Q: The target is a bacterial putative Se/S carrier protein-like domain-containing protein.

Target sequence: MKVPMSVLLVYSTSHALRIEKMLKEREIPCRLVPVPRHLSSDCGTCVRFAASDSEAAKEAVDQSGIEIQGIFEV

Starting antibody Fv, with heavy (HC) and light (LC) chains each numbered sequentially: VH: QVQLVQSGAEVKKPGASVKVSCKASGYITKDDIINWVRQATGQGLEWMGWINLNEDNAGYAQKFQGRVTMTRNTSISTAYMELSSLRSEDTAVYYCARFEEHGRSFYLAYWGQGTTVTVSS VL: QSVLTQPPSVSAAPGQKVTISCSGSSSDFKDMGVSWYQQLPGTAPKLLIYDNNKRPSGIPDRFSGSKSGTSATLGITGLQTGDEADYYCGTLGYDDQSTFVFGGGTKLTVL

Modelled complex:
């Protein structure tokens, strides 16, 4: 069965890398992927992780103060 | 034009550490991300990690976690990669490369000339 | 560490065309941008292709890239003896162990 995934959209490559590192340090499996086509991005990279981890990812981002565009199930 | 110039060759004994530098010049933006990649003789390219030149922020491939430290000196646009507890298997050419994004692609746009590190007793 | 599969070697005569494949085992590969690197003997790698099919300035149009499904392809036409090199594909990593990964490399011999 396919595991539901979420993507976290960012404003810069630097933020994507920082968030990937931060989530991995919190033992949240994740990686950088291209922004899904249905989300209409100019260009860019996002962080993808299991949808079940979205709350933990949001808490981590909120604590960091890094601005994000949003977290979306895909 | 971006140019990456690395420090010279190193010969080390097992158990020592090595610190390789990579100086970036040219049209450098504040979000310059330098990657480190190594290549043992006759082998493929192996990604080691990244560092942001403008802030204290680096991430490492799991294989090197605990042995590698990437640092920078922003005022001279220089990245450093230090690998500790060296073994003969760490004998390789070490490259720095500038990470860039365009469209849906991340890629290593500019490469340093490489630094040969030889680990032998 | 490589999850991108390339043939270990290819060869062709001067003036001919050759293709080099790069296959990803993950279903995510079809959405990823692939880059290609040329490594001439004794030198650092050089970017040839980014975002599947785009050439940076200074790369001649006899180098081309394409991607379909789970496979990316580097094409080289008008082969020259100076094209004899190792060629690597690269992309974002497929797991949480690395941010970036390379294919195993392909040695091109011009006979």
């Amino acid at each position: 069965m396919k595991v539901p995934m979420s993507v976290l959209l960012v404003y810069s490559t630097s933020h994507a890398l920082r968030i990937e590192k931060m989530l991995k340090e919190r033992e949240i499996p994740c990686r950088l992927v291209p922004v899904p086509r249905h989300l209409s991005s100019d260009c860019g990279t996002c962080v993808r992780f299991a949808a079940s981890d979205s709350e933990a990812a949001k808490e981590a981002v909120d604590q960091s103060g890094i601005e994000i565009q949003g977290i979306f199930e895909v | 034009q971006v140019q990456l110039v690395q420090s010279g060759a190193e010969v080390k004994k097992p158990g020592a550490s090595v610190k390789v530098s990579c100086k970036a010049s040219g049209y450098i933006t504040k979000d310059d991300i330098i990657n480190w990649v190594r290549q043992a003789t006759g082998q493929g390219l192996e990604w080691m990690g990244w560092i942001n030149l403008n802030e204290d922020n680096a991430g490492y491939a799991q294989k090197f976690q605990g042995r590698v430290t990437m640092t920078r000196n922003t005022s001279i646009s220089t990245a450093y990669m230090e690998l500790s507890s060296l073994r003969s298997e760490d004998t390789a050419v070490y490259y720095c490369a500038r990470f860039e994004e365009h469209g849906r692609s991340f890629y290593l746009a500019y490469w340093g000339q490489g630094t040969t590190v030889t680990v032998s007793s | 560490q490589s999850v991108l599969t390339q043939p270990p070697s290819v060869s062709a005569a001067p003036g001919q065309k050759v293709t080099i494949s790069c296959s990803g085992s993950s279903s995510d590969f079809k959405d990823m941008g692939v880059s290609w690197y040329q490594q001439l003997p004794g030198t650092a790698p050089k970017l040839l292709i980014y975002d599947n099919n785009k050439r940076p300035s200074g790369i001649p149009d006899r180098f081309s890239g394409s991607k379909s499904g789970t496979s990316a392809t580097l094409g080289i036409t008008g082969l020259q003896t100076g094209d004899e090199a190792d060629y690597y594909c690269g992309t974002l990593g497929y797991d949480d162990q690395s941010t970036f990964v390379f294919g195993g490399g392909t040695k091109l011999t011009v006979l």

All structures and outcomes here are computed predictions, with no measurements behind them.

What is your best estimate: does LC Asp96Asn strengthen, weaken or preserve binding?

A: Preserves it, by this estimate. Either residue rests against target Pro29 and hydrogen-bonds through its backbone to target Lys24. Asparagine adds a bond to the backbone of target Cys30 without evident benefit, so the starting design remains the baseline.

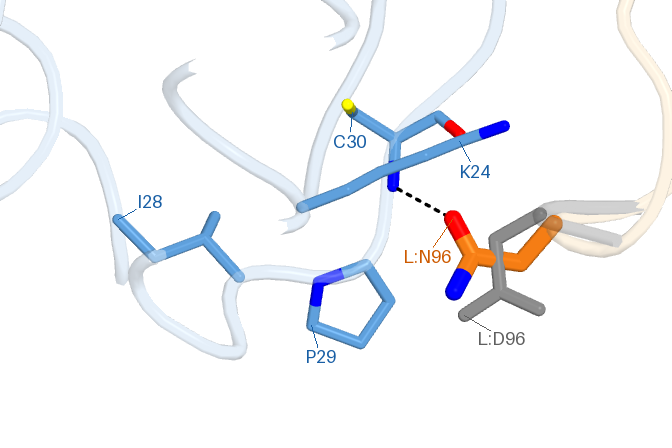
LC Asp96Asn near target Lys24, Pro29 and Cys30, with the old side chain gray, the new one orange and target residues blue. The close-ups each come from a single predicted structure, whose polar contacts are dashed; the description keeps to bonds found in a majority of the models.

Q: Would HC Trp50Glu, Gly59Asp and Arg104Tyr with LC Met32Trp be expected to raise or lower binding?

A: Lower it sharply, most likely. In the baseline, HC Trp50 touches target Leu17, HC Arg104 and LC Met32 meet target Pro34, and HC Gly59 has no steady contact. The mutant cannot be placed reliably, so contacts cannot identify the cause.

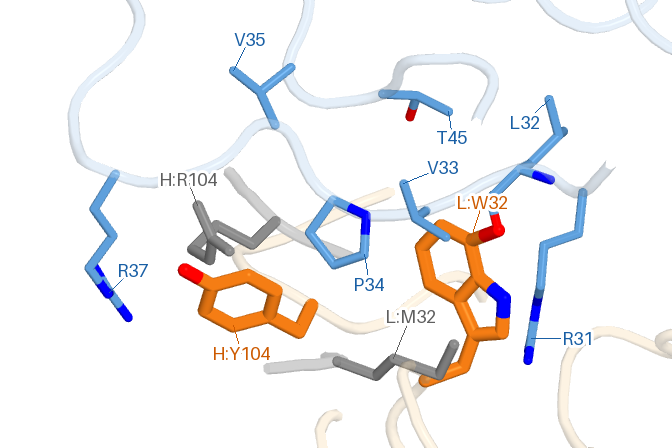
HC Arg104Tyr and LC Met32Trp with target Pro34, Val35 and Arg37.

Q: Gain, loss or no change from HC Phe106Gln?

A: A large predicted gain, making this the baseline. Phenylalanine lies against target Thr13 and Thr45, whereas glutamine hydrogen-bonds to Thr45. Although hydrogen bonds disappear elsewhere, this polar patch seems better off without a bulky ring.

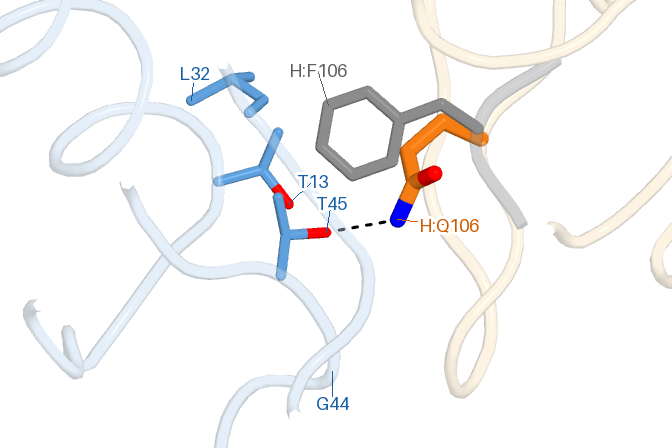
HC Phe106Gln beside target Thr13 and Thr45.

Q: Would you expect HC Arg104Glu with LC Tyr94Trp to destabilise the complex?

A: Yes, it is likely much less stable. HC Arg104 bonds to the backbone of target Val35, despite the like charge of target Arg37 nearby. Glutamate might seem a better match, but it loses that bond and only grazes the target. LC Trp94 gains a backbone bond to target Arg31 and the binder shifts, so neither mutation can be blamed alone.

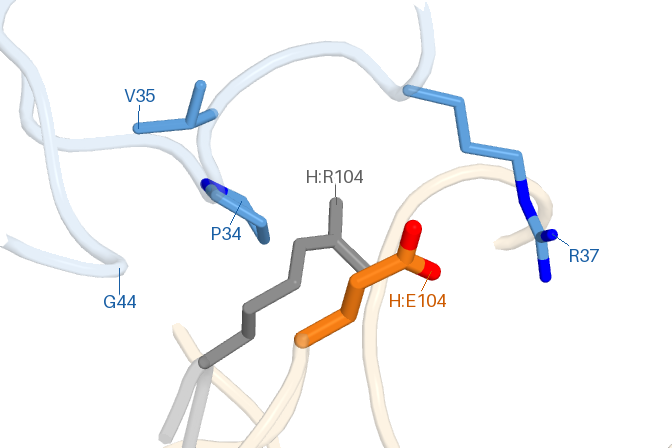
HC Arg104Glu near target Pro34, Val35 and Arg37.

Q: Would LC Lys30Glu and Ser98Leu be predicted to hurt how this binder sticks?

A: No, likely no real effect, and the baseline stays. Neither original residue has a steady contact. LC Glu30 forms a salt bridge with target Arg37, and LC Leu98 nestles against target Leu17 and Leu32. However, the binder moves and trades several HC contacts, which may offset these additions.

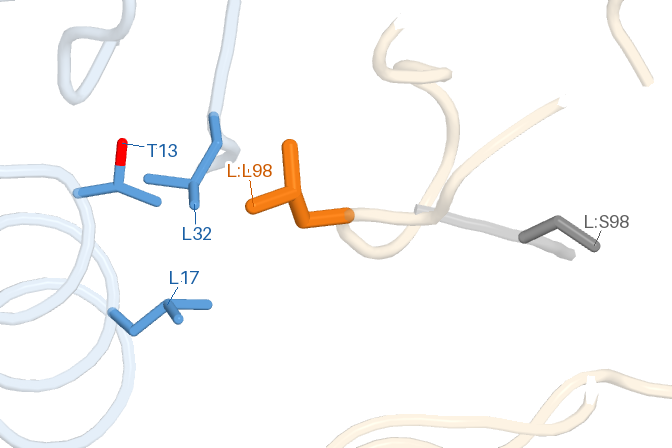
LC Ser98Leu with target Leu17 and Leu32, the old binder overlaid on the new pose.

Q: Are HC Trp50Leu, Ala58Gly and Phe99Glu with LC Gly33Phe predicted to strengthen, weaken or preserve binding?

A: Weaken it greatly, by this estimate. Two aromatic rings that cover target Leu17 are removed, and the binder settles differently: HC Leu50 meets target Pro34, and HC Glu99 pairs with target Arg31. HC position 58 loses its backbone bond to target Lys21, while LC Phe33 finds no steady partner. Losing the hydrophobic cover is one plausible cause.

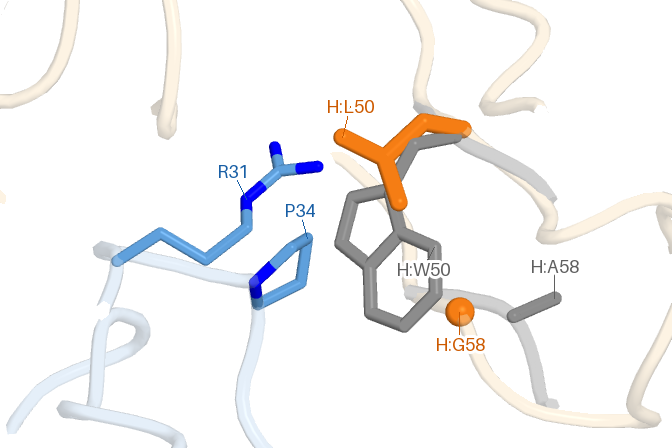
HC Trp50Leu and Ala58Gly with target Arg31 and Pro34, the old binder overlaid on the new pose.

Q: Relative to the baseline, would HC Glu55Asp and Asn57Gly with LC Asp31Arg and Leu92Asn be expected to raise or lower binding?

A: Lower it a great deal, most likely. In the baseline, HC Glu55 and Asn57 engage target Arg18, LC Leu92 lies against target Leu32 and Val33, and LC Asp31 skims target Pro34. No dependable structure emerges to show which change matters.

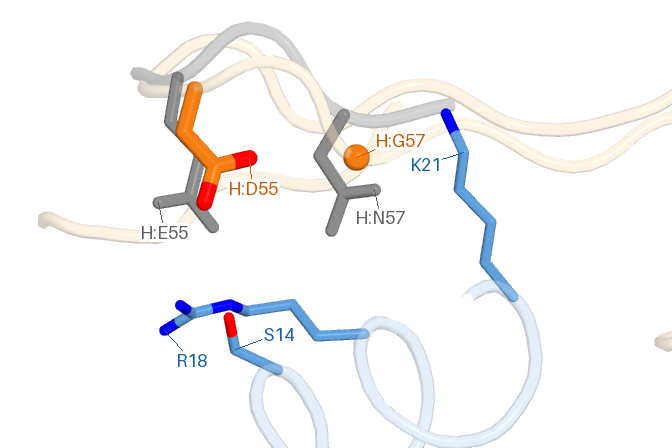
HC Glu55Asp and Asn57Gly near target Arg18 and Lys21, the mutant overlaid on the earlier pose.

Q: Gain, loss or no change from HC Asn52Phe with LC Lys30Glu, Met32Thr and Ser98Leu?

A: A predicted gain, and all four enter the baseline. HC Asn52 hardly reaches target Ser14, but phenylalanine spreads across Ser14, Leu17 and Arg18 as the binder shifts. LC Thr32 keeps the contact with target Pro34, while LC Glu30 and Leu98 again reach target Arg37, Leu17 and Leu32. That pair is neutral by itself, suggesting that HC Phe52, LC Thr32 or the combination makes the difference.

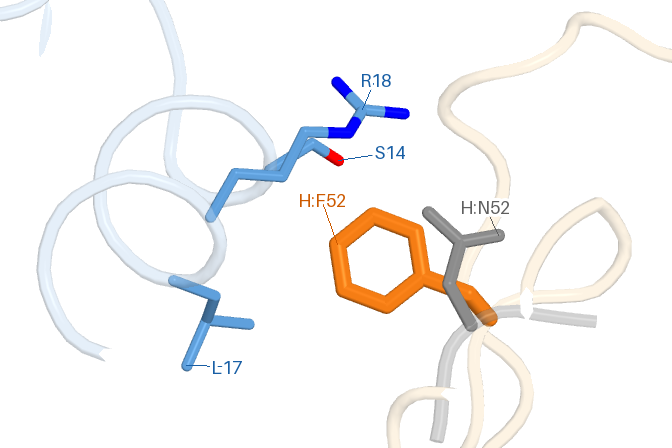
HC Asn52Phe with target Ser14, Leu17 and Arg18.

Q: Would you expect HC Glu55Trp and Arg104Asp to destabilise the complex?

A: Yes, likely severely. HC Trp55 touches target Leu17, Arg18 and Lys21 but gives up the salt bridge to Arg18. HC Asp104 still meets target Gly44 but loses arginine's bonds to the backbone of target Val35 and Leu39. Extra packing apparently does not repay these polar losses.

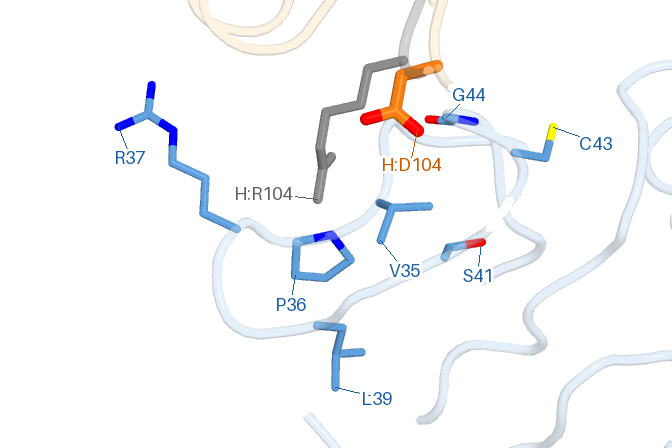
HC Arg104Asp near target Val35, Leu39 and Gly44.

Q: Would you expect HC Arg104Tyr and Gln106Gly to hurt binding?

A: No, they are predicted to help, and both join the baseline. Tyrosine replaces arginine's backbone contacts with a bond to the backbone of target Ser41, and lies along target Val35, Cys43 and Gly44. Glycine gives up glutamine's hydrogen bond, which in this pose goes to target Thr13. It may let the loop seat the ring, though the two effects are not separated.

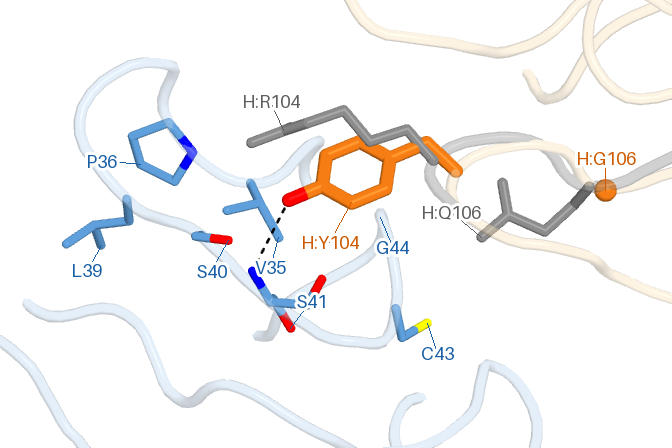
HC Arg104Tyr and Gln106Gly with target Val35, Ser41, Cys43 and Gly44.

Q: What is your estimate for LC Glu30Asp, Tyr94Pro, Asp95Met and Leu98Val: stronger, weaker or the same?

A: Far weaker, by prediction. In the baseline, LC Tyr94 covers target Leu32 through Pro34 and bonds to target Thr45. LC Glu30, Asp95 and Leu98 reach target Arg37, Arg31 and Leu17, respectively. Shorter side chains and a rigid proline could disrupt that arrangement, but the mutant's placement is too uncertain to tell.

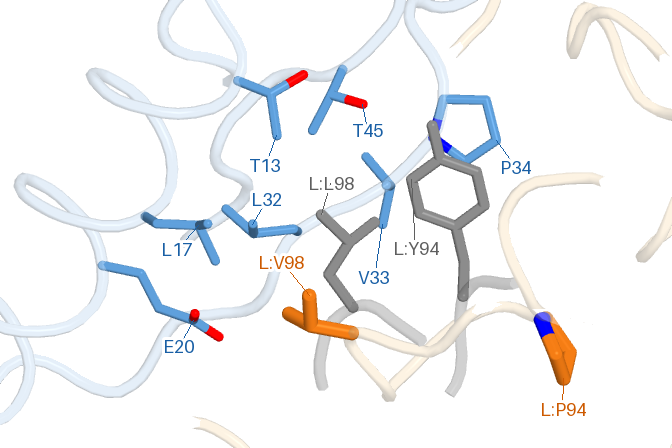
LC Tyr94Pro and Leu98Val with target Leu17, Leu32 and Pro34, the mutant overlaid on the earlier pose.

Q: Would HC Ile33Tyr and Glu55Asp with LC Asp31Asn and Tyr94Phe be predicted to raise or lower binding?

A: Lower it steeply, most likely. LC Asn31 loses the salt bridge to target Arg37, and LC Phe94 keeps its packing but lacks the hydroxyl that bonds to target Thr45. HC position 33 moves from target Ser14 to Leu17, while HC Asp55 still pairs with target Arg18. The polar losses may contribute, although other contacts change too.

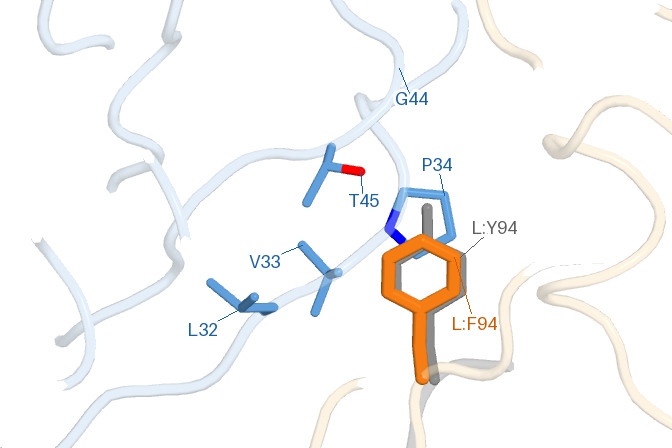
LC Tyr94Phe beside target Leu32, Pro34 and Thr45.

Q: Gain, loss or no change from HC Asp31Gly, Phe99Tyr, Glu101Ala and Gly103Glu?

A: A large predicted loss. The salt bridge from HC Asp31 to target Arg18 disappears, as do the hydrogen bonds from HC Glu101 to target Thr13. HC Tyr99 and Ala101 end up at target Pro34, and HC Glu103 has no steady partner. The lost bonds probably help orient the binder.

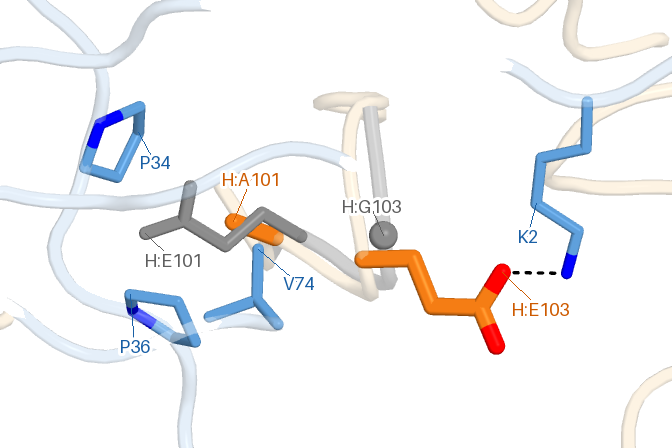
HC Glu101Ala and Gly103Glu with target Pro34 and Pro36, the old binder overlaid on the new pose.

Q: Would you expect LC Asp96Glu to destabilise the complex?

A: No, stability likely stays the same, and so does the baseline. Both acids merely brush target Glu20 and Lys24, so the extra length seems to matter little.

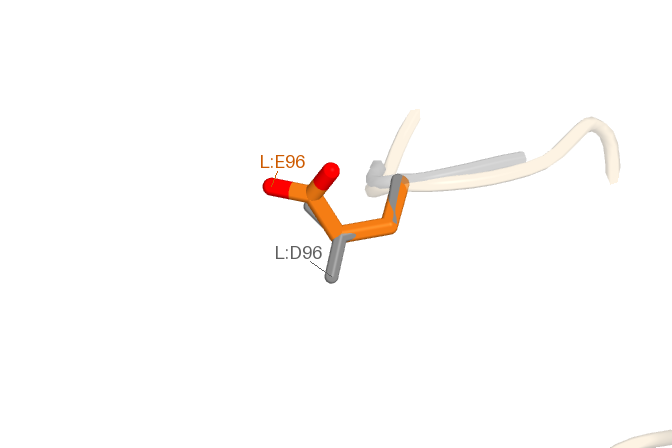
LC Asp96Glu, with no target residue close enough to be drawn.

Q: Would HC Asn57Arg and Glu101Asp with LC Glu30Gly and Asp31Asn be expected to hurt how the binder sticks?

A: Yes, they are predicted to hurt. HC Asp101 keeps the contacts with target Ser12 and Thr13, and HC Arg57 adds a bond to the backbone of target Leu17. The LC salt bridges to target Arg37 vanish, however, which is a plausible cause.

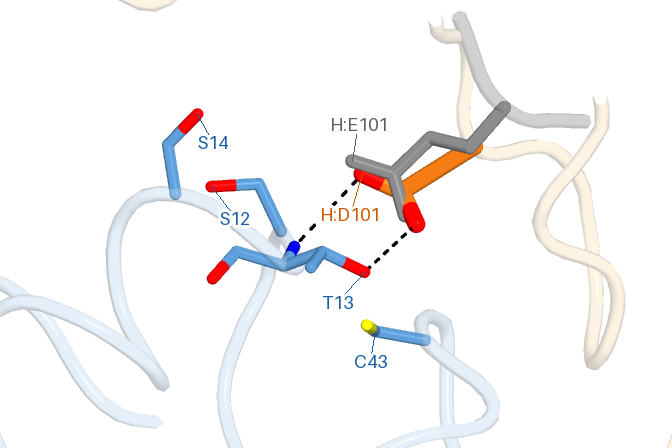
HC Glu101Asp near target Ser12 and Thr13.

Q: Are HC Asp31Ser and Phe99Ser predicted to strengthen, weaken or preserve binding?

A: Weaken it greatly, by this estimate. Serine supplies neither the charge that HC Asp31 offers target Arg18 nor the ring that HC Phe99 sets against target Thr13. Without a reliable pose for the mutant, that explanation is tentative.

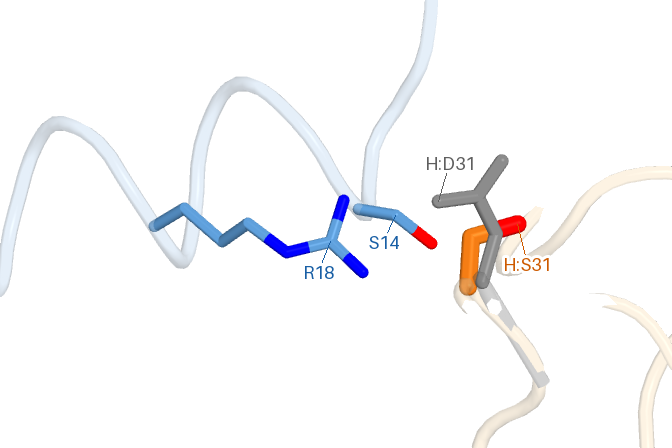
HC Asp31Ser with target Ser14 and Arg18, the mutant overlaid on the earlier pose.

Q: Would HC Phe52Ile, Phe99Tyr and Tyr104Phe with LC Asp95Glu be expected to raise or lower binding?

A: Neither; predicted binding is about the same, and the baseline stands. HC Ile52 retains only target Leu17, while HC Tyr99 adds a bond to target Thr13. HC Phe104 loses the bond to target Ser41 but stays against Val35 and Gly44, and LC Glu95 keeps the backbone bond to target Arg31. Gains and losses may cancel.

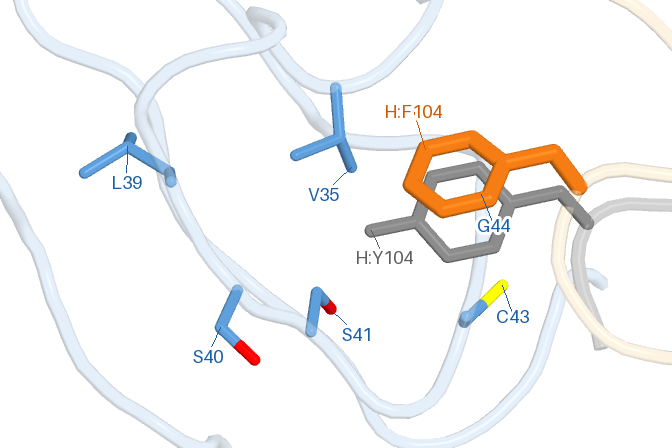
HC Tyr104Phe with target Val35, Ser41 and Gly44.

Q: Gain, loss or no change from HC Trp50Gly?

A: A predicted loss. Glycine cannot replace the indole's contact with target Leu17, and HC Asn57 also slips off target Lys21. This single mutation suggests that hydrophobic bulk matters here.

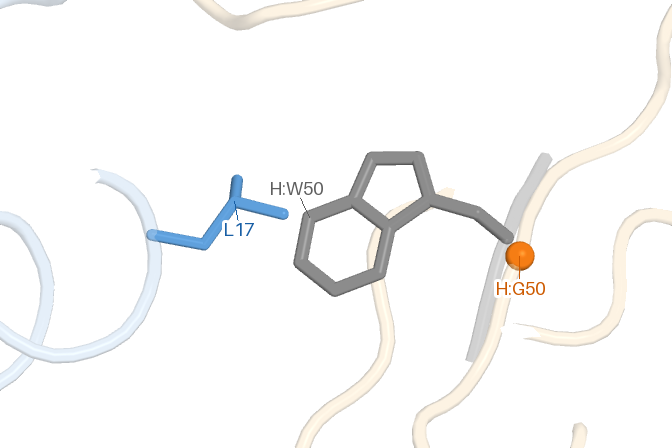
HC Trp50Gly beside target Leu17.

Q: Which design ranks best overall?

A: The one carrying HC Asn52Phe, Arg104Tyr and Phe106Gly with LC Lys30Glu, Met32Thr and Ser98Leu. Its interface is confidently modelled, and its predicted binding is far better than the starting design's.

Its sequence: VH: QVQLVQSGAEVKKPGASVKVSCKASGYITKDDIINWVRQATGQGLEWMGWIFLNEDNAGYAQKFQGRVTMTRNTSISTAYMELSSLRSEDTAVYYCARFEEHGYSGYLAYWGQGTTVTVSS VL: QSVLTQPPSVSAAPGQKVTISCSGSSSDFEDTGVSWYQQLPGTAPKLLIYDNNKRPSGIPDRFSGSKSGTSATLGITGLQTGDEADYYCGTLGYDDQLTFVFGGGTKLTVL

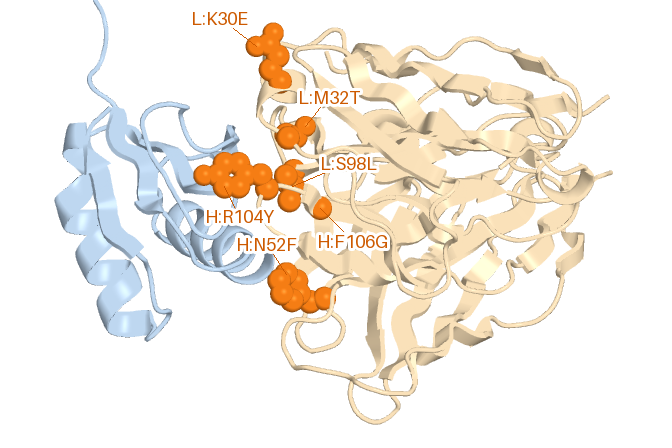
The whole final complex, with the target pale blue, the binder pale orange and side chains that differ from the start as orange spheres.

Q: What does this target want from a binder?

A: The predictions favor hydrophobic cover for target Leu17 and Leu32, supplied by HC Trp50, HC Phe52 and LC Leu98. They also favor LC Tyr94 along target Leu32 through Pro34, and an aromatic ring at HC 104 against target Val35 and Gly44, alongside glycine at HC 106. Target Thr13 is served by a ring at HC 99 and a hydrogen-bonding acid at HC 101. Acids also face two target arginines: HC Asp31 and Glu55 at Arg18, and LC Glu30 and Asp31 at Arg37.

The clearest things to avoid are phenylalanine at HC 106 and removal of the HC Trp50 side chain. The predictions also disfavor acids at HC 104 and loss of the salt bridges, though that evidence comes from mutants with several changes at once.